# Side-chain replacements in a nanobody against an alpha-L-fucosidase C-terminal domain-containing protein

Target, an alpha-L-fucosidase C-terminal domain-containing protein from the PVC group (possibly a single domain): MGGRPIRSLVNENLAPYCQEDIRFTVKEGNLYAFVLARPTKDIVIKTLATGGLYEDEIARVSMLGSDERIEWNRSAAGLAIKLPQTLPGQRVVGFEIPAQ

Starting nanobody, numbered sequentially: QVQLVESGGGSVQAGGSLRLSCAASGNIDSILFMGWFRQGPGKEREGVASILVVNGRTYYTDSVKGRFTISQDNAKNTIYLQMNSLKPEDTAMYFCAGQPKTISLPRDPDDNLYWGRGTQVTVSS

A model of the two together, with the target as the first chain:
């Protein structure tokens, strides 16, 4: 059965972040998505799905602090990013999504 | 923590115009995008238009480009959707939505957004 967290009370969050916890920033027109826990499986950013609020085309996704080519696919289910082979840093992993 | 209240829906003849409003209150600094979804009879909910709150960049689905304009009034914490040249296929419940800067509840995708209650737009031929 598992209960849902109450969304309006999330600022009481005593649980650690997991890789489905994403923080966004914008700098110089580019969107950045930070995965707030070190990912152990493919990452799906559900709010960047086609047909949602972010309508811009996504042409490139890169990982901050890495030259690794990122494999990704965007669909109605979200922006799926294949788990990178080598993750920089210890916890938070950032992705840059340039504006088109 | 964020409340969204739509207004401005109604019935119009094809070719007419309507202006929707969505007022945001609560923790509005937490919002990254605001925008509009719509759901027509027997159809899935779809994105219509959105605005990136920090810089005002706008986005539109193809079927409304050139007819609909999204804008914001940051002093009133309100976005608008100006809908011109309305067609019967624009008939739908229109929902205001907001995406927060942090998505921290990973269980249900629909629970990642703030939602208004919706306002009906009906376009008759």
């Amino acid at each position: 059965m598992g209960g849902r967290p109450i969304r309006s009370l999330v600022n009481e969050n005593l649980a650690p972040y997991c890789q489905e916890d994403i923080r966004f920033t914008v700098k110089e027109g580019n969107l950045y998505a930070f995965v707030l826990a070190r990912p152990t499986k493919d990452i799906v950013i559900k709010t960047l799905a086609t047909g949602g609020l972010y309508e811009d085309e996504i042409a490139r996704v890169s990982m901050l602090g890495s030259d690794e080519r990122i494999e990704w696919n965007r669909s109605a289910a979200g922006l799926a990013i294949k788990l990178p082979q080598t993750l920089p840093g210890q916890r938070v992993v950032g992705f840059e999504i340039p504006a088109q | 923590q964020v409340q969204l209240v739509e207004s401005g829906g109604g019935s119009v003849q094809a070719g007419g115009s309507l202006r929707l409003s969505c007022a945001a209150s609560g923790n509005i600094d937490s919002i990254l995008f605001m925008g509009w979804f719509r759901q027509g009879p027997g159809k899935e909910r779809e994105g219509v238009a959105s605005i990136l709150v920090v810089n005002g960049r706008t986005y539109y689905t193809d079927s409304v480009k050139g007819r609909f304009t999204i804008s914001q009034d940051n002093a009133k914490n309100t976005i608008y959707l100006q809908m011109n040249s309305l067609k019967p296929e624009d008939t739908a419940m229109y929902f205001c939505a907001g995406q927060p800067k942090t998505i921290s509840l990973p269980r249900d995708p629909d629970d990642n957004l703030y939602w208004g209650r919706g306002t009906q737009v009906t376009v008759s031929s």

All structures and effects on binding were computed predictions rather than measurements.

## The surface around target Leu53

With glutamate in place of binder Leu113, the starting design was predicted to remain the better binder. This CDR3 leucine had grazed target Arg7, Thr47 and Leu53, whereas the variant could not be placed reliably. A charge may be poorly tolerated beside the target's leucine.

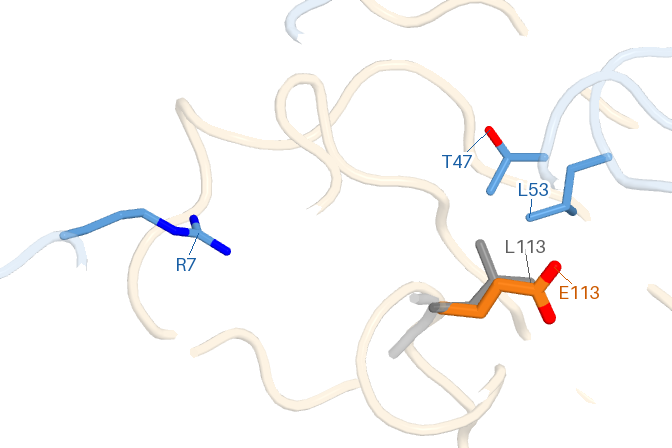
Glutamate (orange) in place of Leu113 (gray), with target Arg7, Thr47 and Leu53 (blue). Only one of the repeated predictions is pictured each time, with dashes for its possible hydrogen bonds; the text follows the consensus of the predictions, so the two can differ.

The binder was next modified with aspartate in place of Ser50, and predicted affinity fell sharply. The CDR2 serine had packed against target Leu53 and hydrogen-bonded to its backbone. No dependable pose emerged with aspartate, plausibly because burying a carboxylate there is costly.

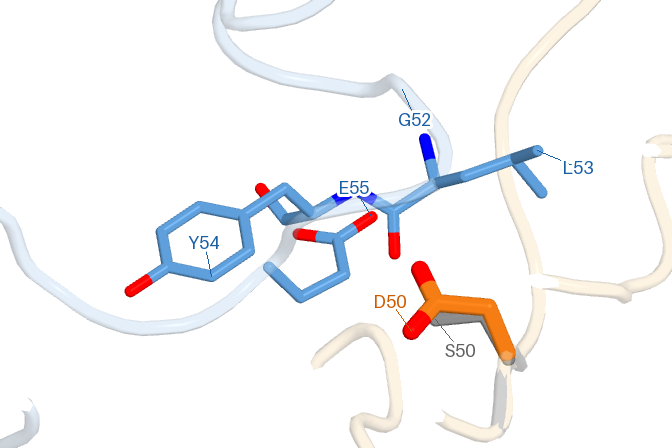
Aspartate in place of Ser50, overlaid on the earlier pose, with target Gly52, Leu53, Tyr54 and Glu55.

## CDR3 along target Glu20 to Phe24, Lys46 and Thr47

The variant with alanine in place of Pro109 was modelled to bind more tightly than the starting design and was carried forward. Proline had rested against target Lys46, while alanine made no consistent contact, so the contacts did not explain the gain.

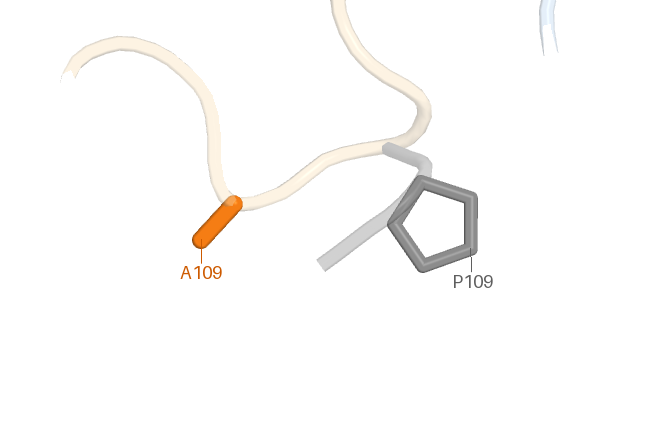
Alanine in place of Pro109, with the old binder overlaid on the new pose.

The predicted outcome for valine in place of Gln99 was a large loss against the best design so far. Glutamine had packed against and hydrogen-bonded to target Thr47; valine touched target Thr47 and Leu53 without that bond. Its short, beta-branched shape may have fitted poorly.

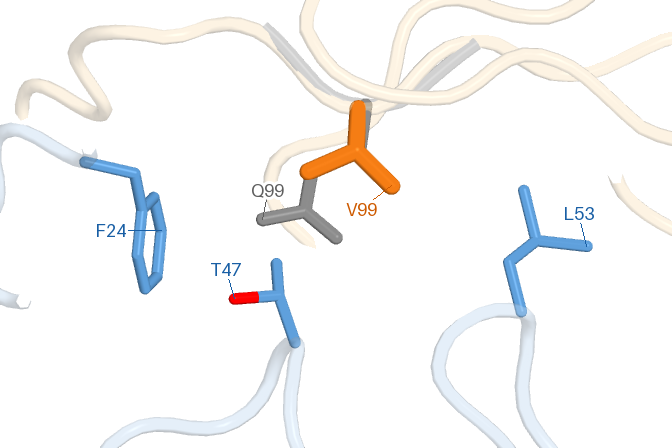
Valine in place of Gln99, with target Phe24, Thr47 and Leu53.

Against the best design so far, valine in place of Ile103 was expected to lose on binding. It kept the backbone hydrogen bond to target Ile22 and packed against Ile22 and Phe24, but no longer reached Thr47, suggesting that isoleucine's extra carbon mattered. Elsewhere, binder Arg107 gained a salt bridge to target Asp21, and binder Tyr59 left target Tyr54.

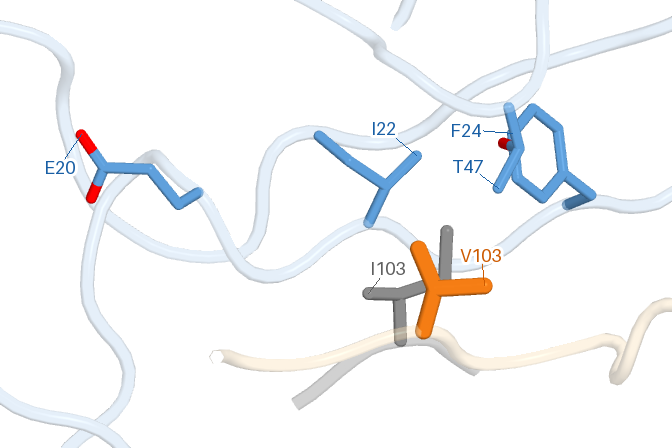
Valine in place of Ile103, with target Ile22, Phe24 and Thr47.

For serine in place of Pro106, computed binding improved greatly, and the replacement was kept. Proline had made no lasting contact, and serine only brushed target Glu20. However, binder Lys101 now packed against target Arg23, and binder Thr102 against target Ile6, so removing the rigid ring may have let the loop settle.

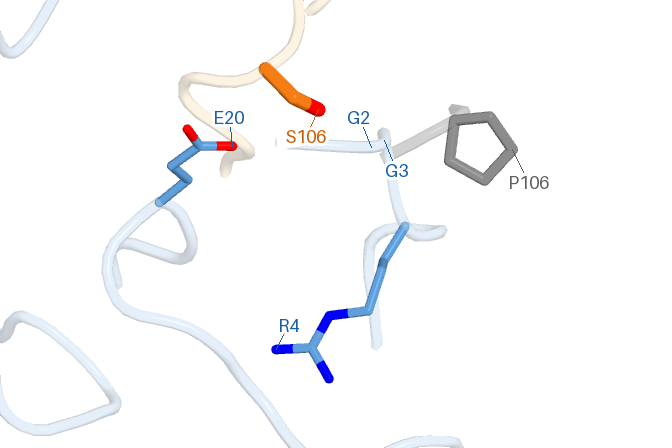
Serine in place of Pro106, with the old binder overlaid on the new pose, near target Arg4 and Glu20.

With threonine in place of Ser104 and glycine in place of Ser106, the best design so far remained much the better predicted binder. Thr104 skimmed target Tyr17 and Asp21 instead of Ile6, Glu20 and Asp21, and Gly106 lost touch with target Glu20. The packing gained in the previous step vanished, as did binder Leu105's backbone hydrogen bond to target Lys46. Either replacement could have disturbed the loop.

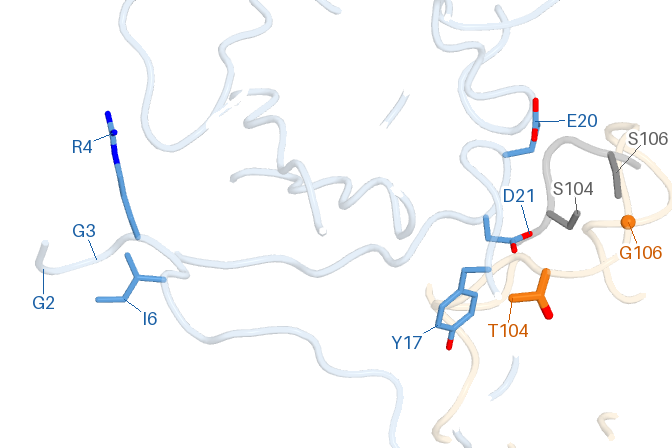
Threonine in place of Ser104 and glycine in place of Ser106, with target Ile6, Tyr17, Glu20 and Asp21.

The next step put glutamate in place of Gln99, lysine in place of Pro100, alanine in place of Ile103 and asparagine in place of Arg107, and predicted affinity dropped steeply. The variant had no reliable pose. Pro100 and Arg107 had made only glancing contacts, so likelier causes were a charge beside target Thr47 or losing isoleucine's packing against target Ile22, Phe24 and Thr47.

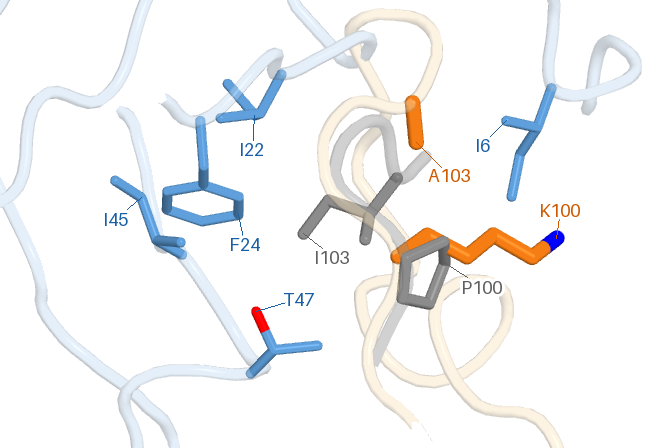
Alanine in place of Ile103 and lysine in place of Pro100, overlaid on the earlier pose, with target Ile22, Phe24 and Thr47.

## The hydrophobic face at target Phe24, Val26 and Leu53

The variant with isoleucine in place of Leu113 was modelled to bind less tightly than the best design so far. Packing against target Leu53 dwindled to a graze, and the binder's contacts with target Arg23 and Ile6 through Lys101 and Thr102, respectively, were lost. Branching nearer the backbone probably fitted less well.

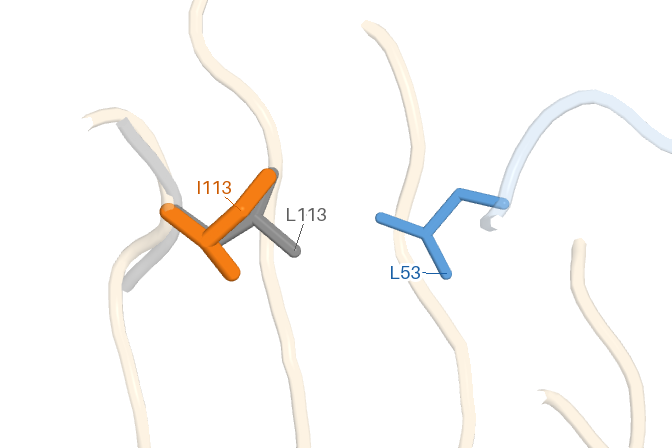
Isoleucine in place of Leu113, with target Leu53.

For tyrosine in place of Leu32, asparagine in place of both Tyr59 and Leu105, and glutamine in place of Ala109, the predicted outcome was a large loss. Tyr32 spread from target Phe24 to Thr25 and Val26, Asn59 hydrogen-bonded to target Asp56, and Gln109 touched target Lys46 and Thr47, as alanine by then did. Asn105 exchanged packing against target Ile22 and Val44 for hydrogen bonds to the target backbone. Those bonds may not have repaid the lost hydrophobic burial, though no replacement was isolated.

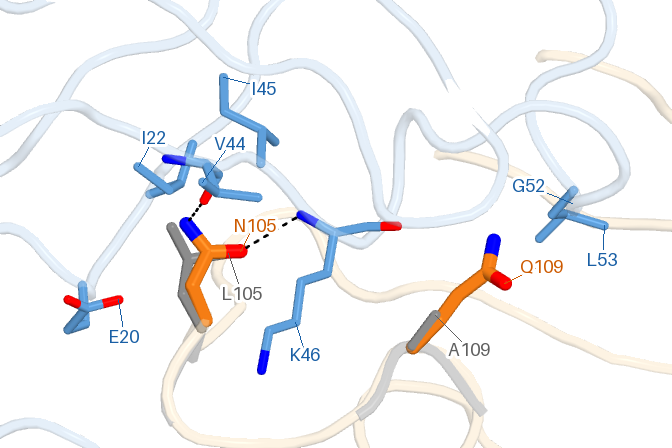
Asparagine in place of Leu105 and glutamine in place of Ala109, with target Ile22, Val44, Ile45 and Lys46.

Against the best design so far, leucine in place of Phe33 with tyrosine in place of Leu113 was expected to win on binding, and both were kept. Leu33 preserved contact with target Leu53 and Tyr54. Tyr113 still met target Leu53, adding a hydrogen bond to its backbone and packing against Thr47. This may have outweighed contacts lost by binder Thr102 and Leu105, but the credit belonged to the pair.

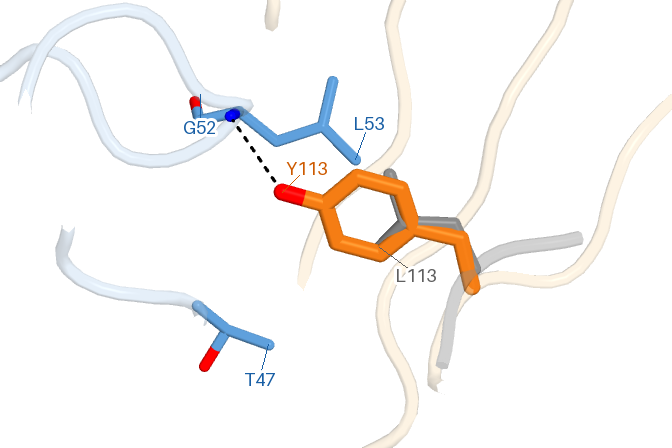
Tyrosine in place of Leu113, with target Thr47, Gly52 and Leu53.

For tyrosine in place of Leu52 and aspartate in place of Ala97, computed binding deteriorated severely. Leucine had lain against target Val26, and alanine just reached target Leu53. The variant's placement was uncertain; added bulk, a buried charge or both could have been responsible.

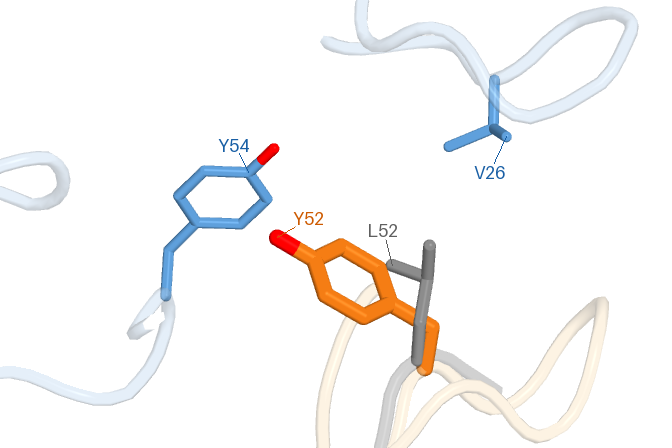
Tyrosine in place of Leu52, overlaid on the earlier pose, with target Val26 and Tyr54.

With glycine in place of Leu32, the best design so far stayed the better predicted binder by a wide margin. Removing this CDR1 side chain ended its packing against target Phe24, probably uncovering hydrophobic surface and perhaps loosening the loop.

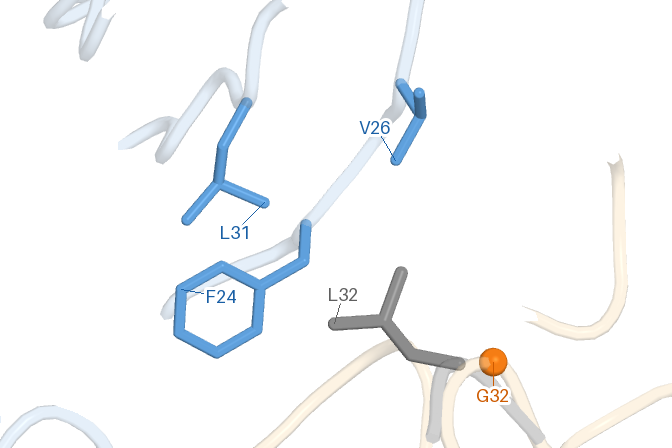
Glycine in place of Leu32, with target Phe24, Val26 and Leu31.

## The charged rim and the surface around target Thr47

The binder then received glutamate in place of Ser106 and tryptophan in place of Asp108, and predicted affinity held roughly steady; neither was kept. Where serine had brushed target Glu20, glutamate formed salt bridges with target Arg4 and Arg7. Tryptophan gave up aspartate's salt bridge to target Lys46, and binder Leu105 lost its backbone bond to target Glu20 and packing against Ile22 and Ile45. Gains and losses apparently cancelled.

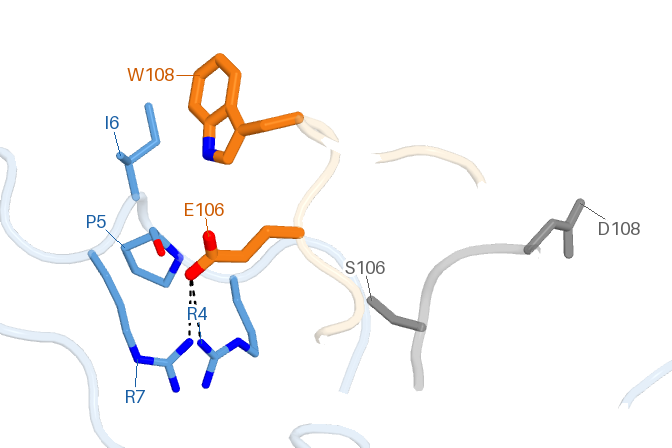
Glutamate in place of Ser106 and tryptophan in place of Asp108, with the old binder overlaid on the new pose, near target Arg4 and Arg7.

The variant with valine in place of Ile28 and leucine in place of each of Ile31, Met34 and Gln99 was modelled to bind more tightly and was carried forward. The three CDR1 positions had no persistent target contact before or after. Leu99 packed against target Thr47 without glutamine's hydrogen bond, suggesting that shape mattered more there than polarity. Binder Leu32 gained target Leu31 and binder Leu105 regained target Val44 and Lys46, although binder Asp108 lost its salt bridge. No single replacement could be credited.

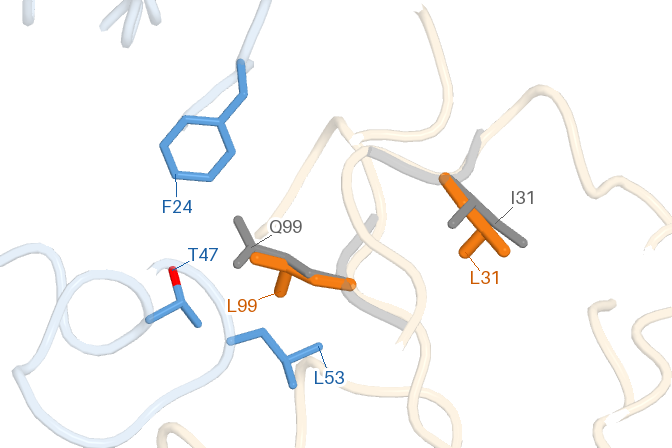
Leucine in place of Gln99 and Ile31, with target Phe24, Thr47 and Leu53.

For proline in place of Ser50, tyrosine in place of Ala97, aspartate in place of Ser106 and arginine in place of Tyr113, the predicted outcome was a heavy loss. No trustworthy pose was found. Ser106 had contacted target Glu20 and the other three target Leu53, so charge repulsion at the former and disrupted packing at the latter were both plausible.

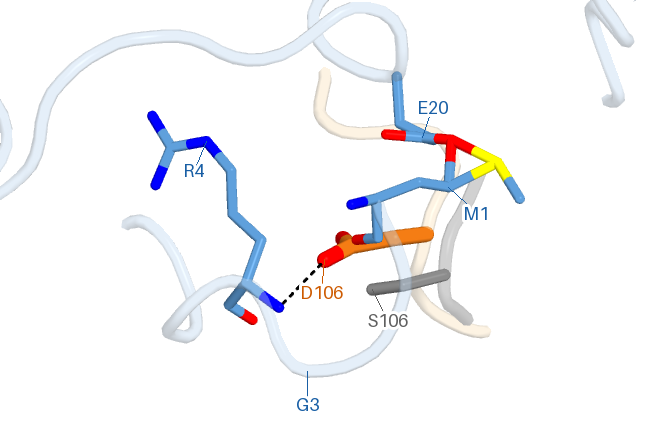
Aspartate in place of Ser106, with target Arg4 and Glu20.

Against the best design so far, tyrosine in place of Leu33, leucine in place of Arg57, phenylalanine in place of Leu99 and arginine in place of Leu105 were together expected to lose badly. Tyr33 kept target Tyr54 but lost Leu53, Leu57 forfeited the salt bridge to target Asp56, and Phe99 extended from target Thr47 to Phe24, Leu48 and Leu53. Arg105 left target Ile22, Val44 and Ile45 for a salt bridge with Asp21. The new contacts seemingly could not replace the old.

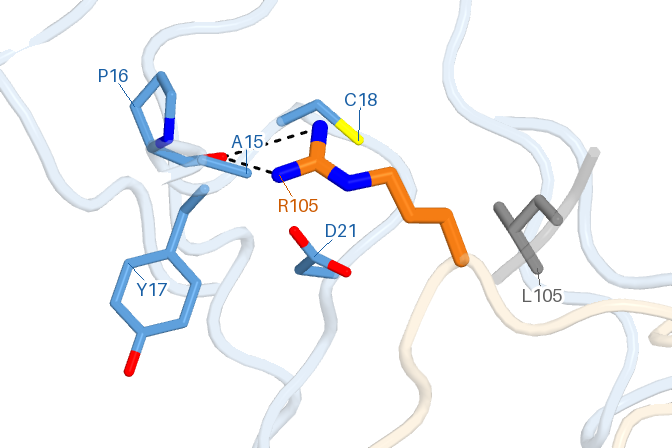
Arginine in place of Leu105, with the old binder overlaid on the new pose, near target Pro16, Cys18 and Asp21.

## The whole interface

The best design overall, predicted to bind far better than the start, carried Val28, Leu31, Leu33, Leu34, Leu99, Ser106, Ala109 and Tyr113.

Its sequence: QVQLVESGGGSVQAGGSLRLSCAASGNVDSLLLLGWFRQGPGKEREGVASILVVNGRTYYTDSVKGRFTISQDNAKNTIYLQMNSLKPEDTAMYFCAGLPKTISLSRDADDNYYWGRGTQVTVSS

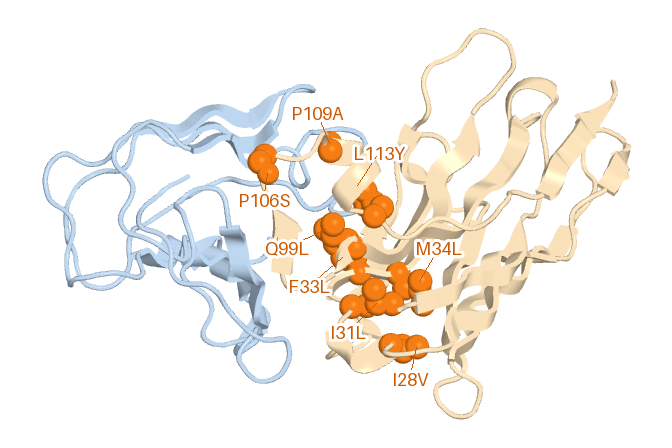
The final complex, with the target pale blue, the binder pale orange and the changed side chains as orange spheres.

The predictions favored a CDR3 whose backbone paired with target Phe24, Ile22 and Glu20 through binder Lys101, Ile103 and Leu105, the last two supplying large aliphatic side chains. They preferred serine at binder position 106 and alanine at 109 to proline, and a side chain of glutamine's or leucine's reach at 99. On the hydrophobic face, they favored binder Leu32 against target Phe24, Leu52 against target Val26, and Leu33, a small Ser50 and Tyr113 around target Leu53, with binder Arg57 pairing with target Asp56.

They disfavored acidic residues beside target Leu53, shorter side chains at binder positions 32, 99 and 103, and combinations that made position 105 polar. Extra salt bridges or hydrogen bonds brought no predicted gain in variants that gave up that position's packing against target Ile22.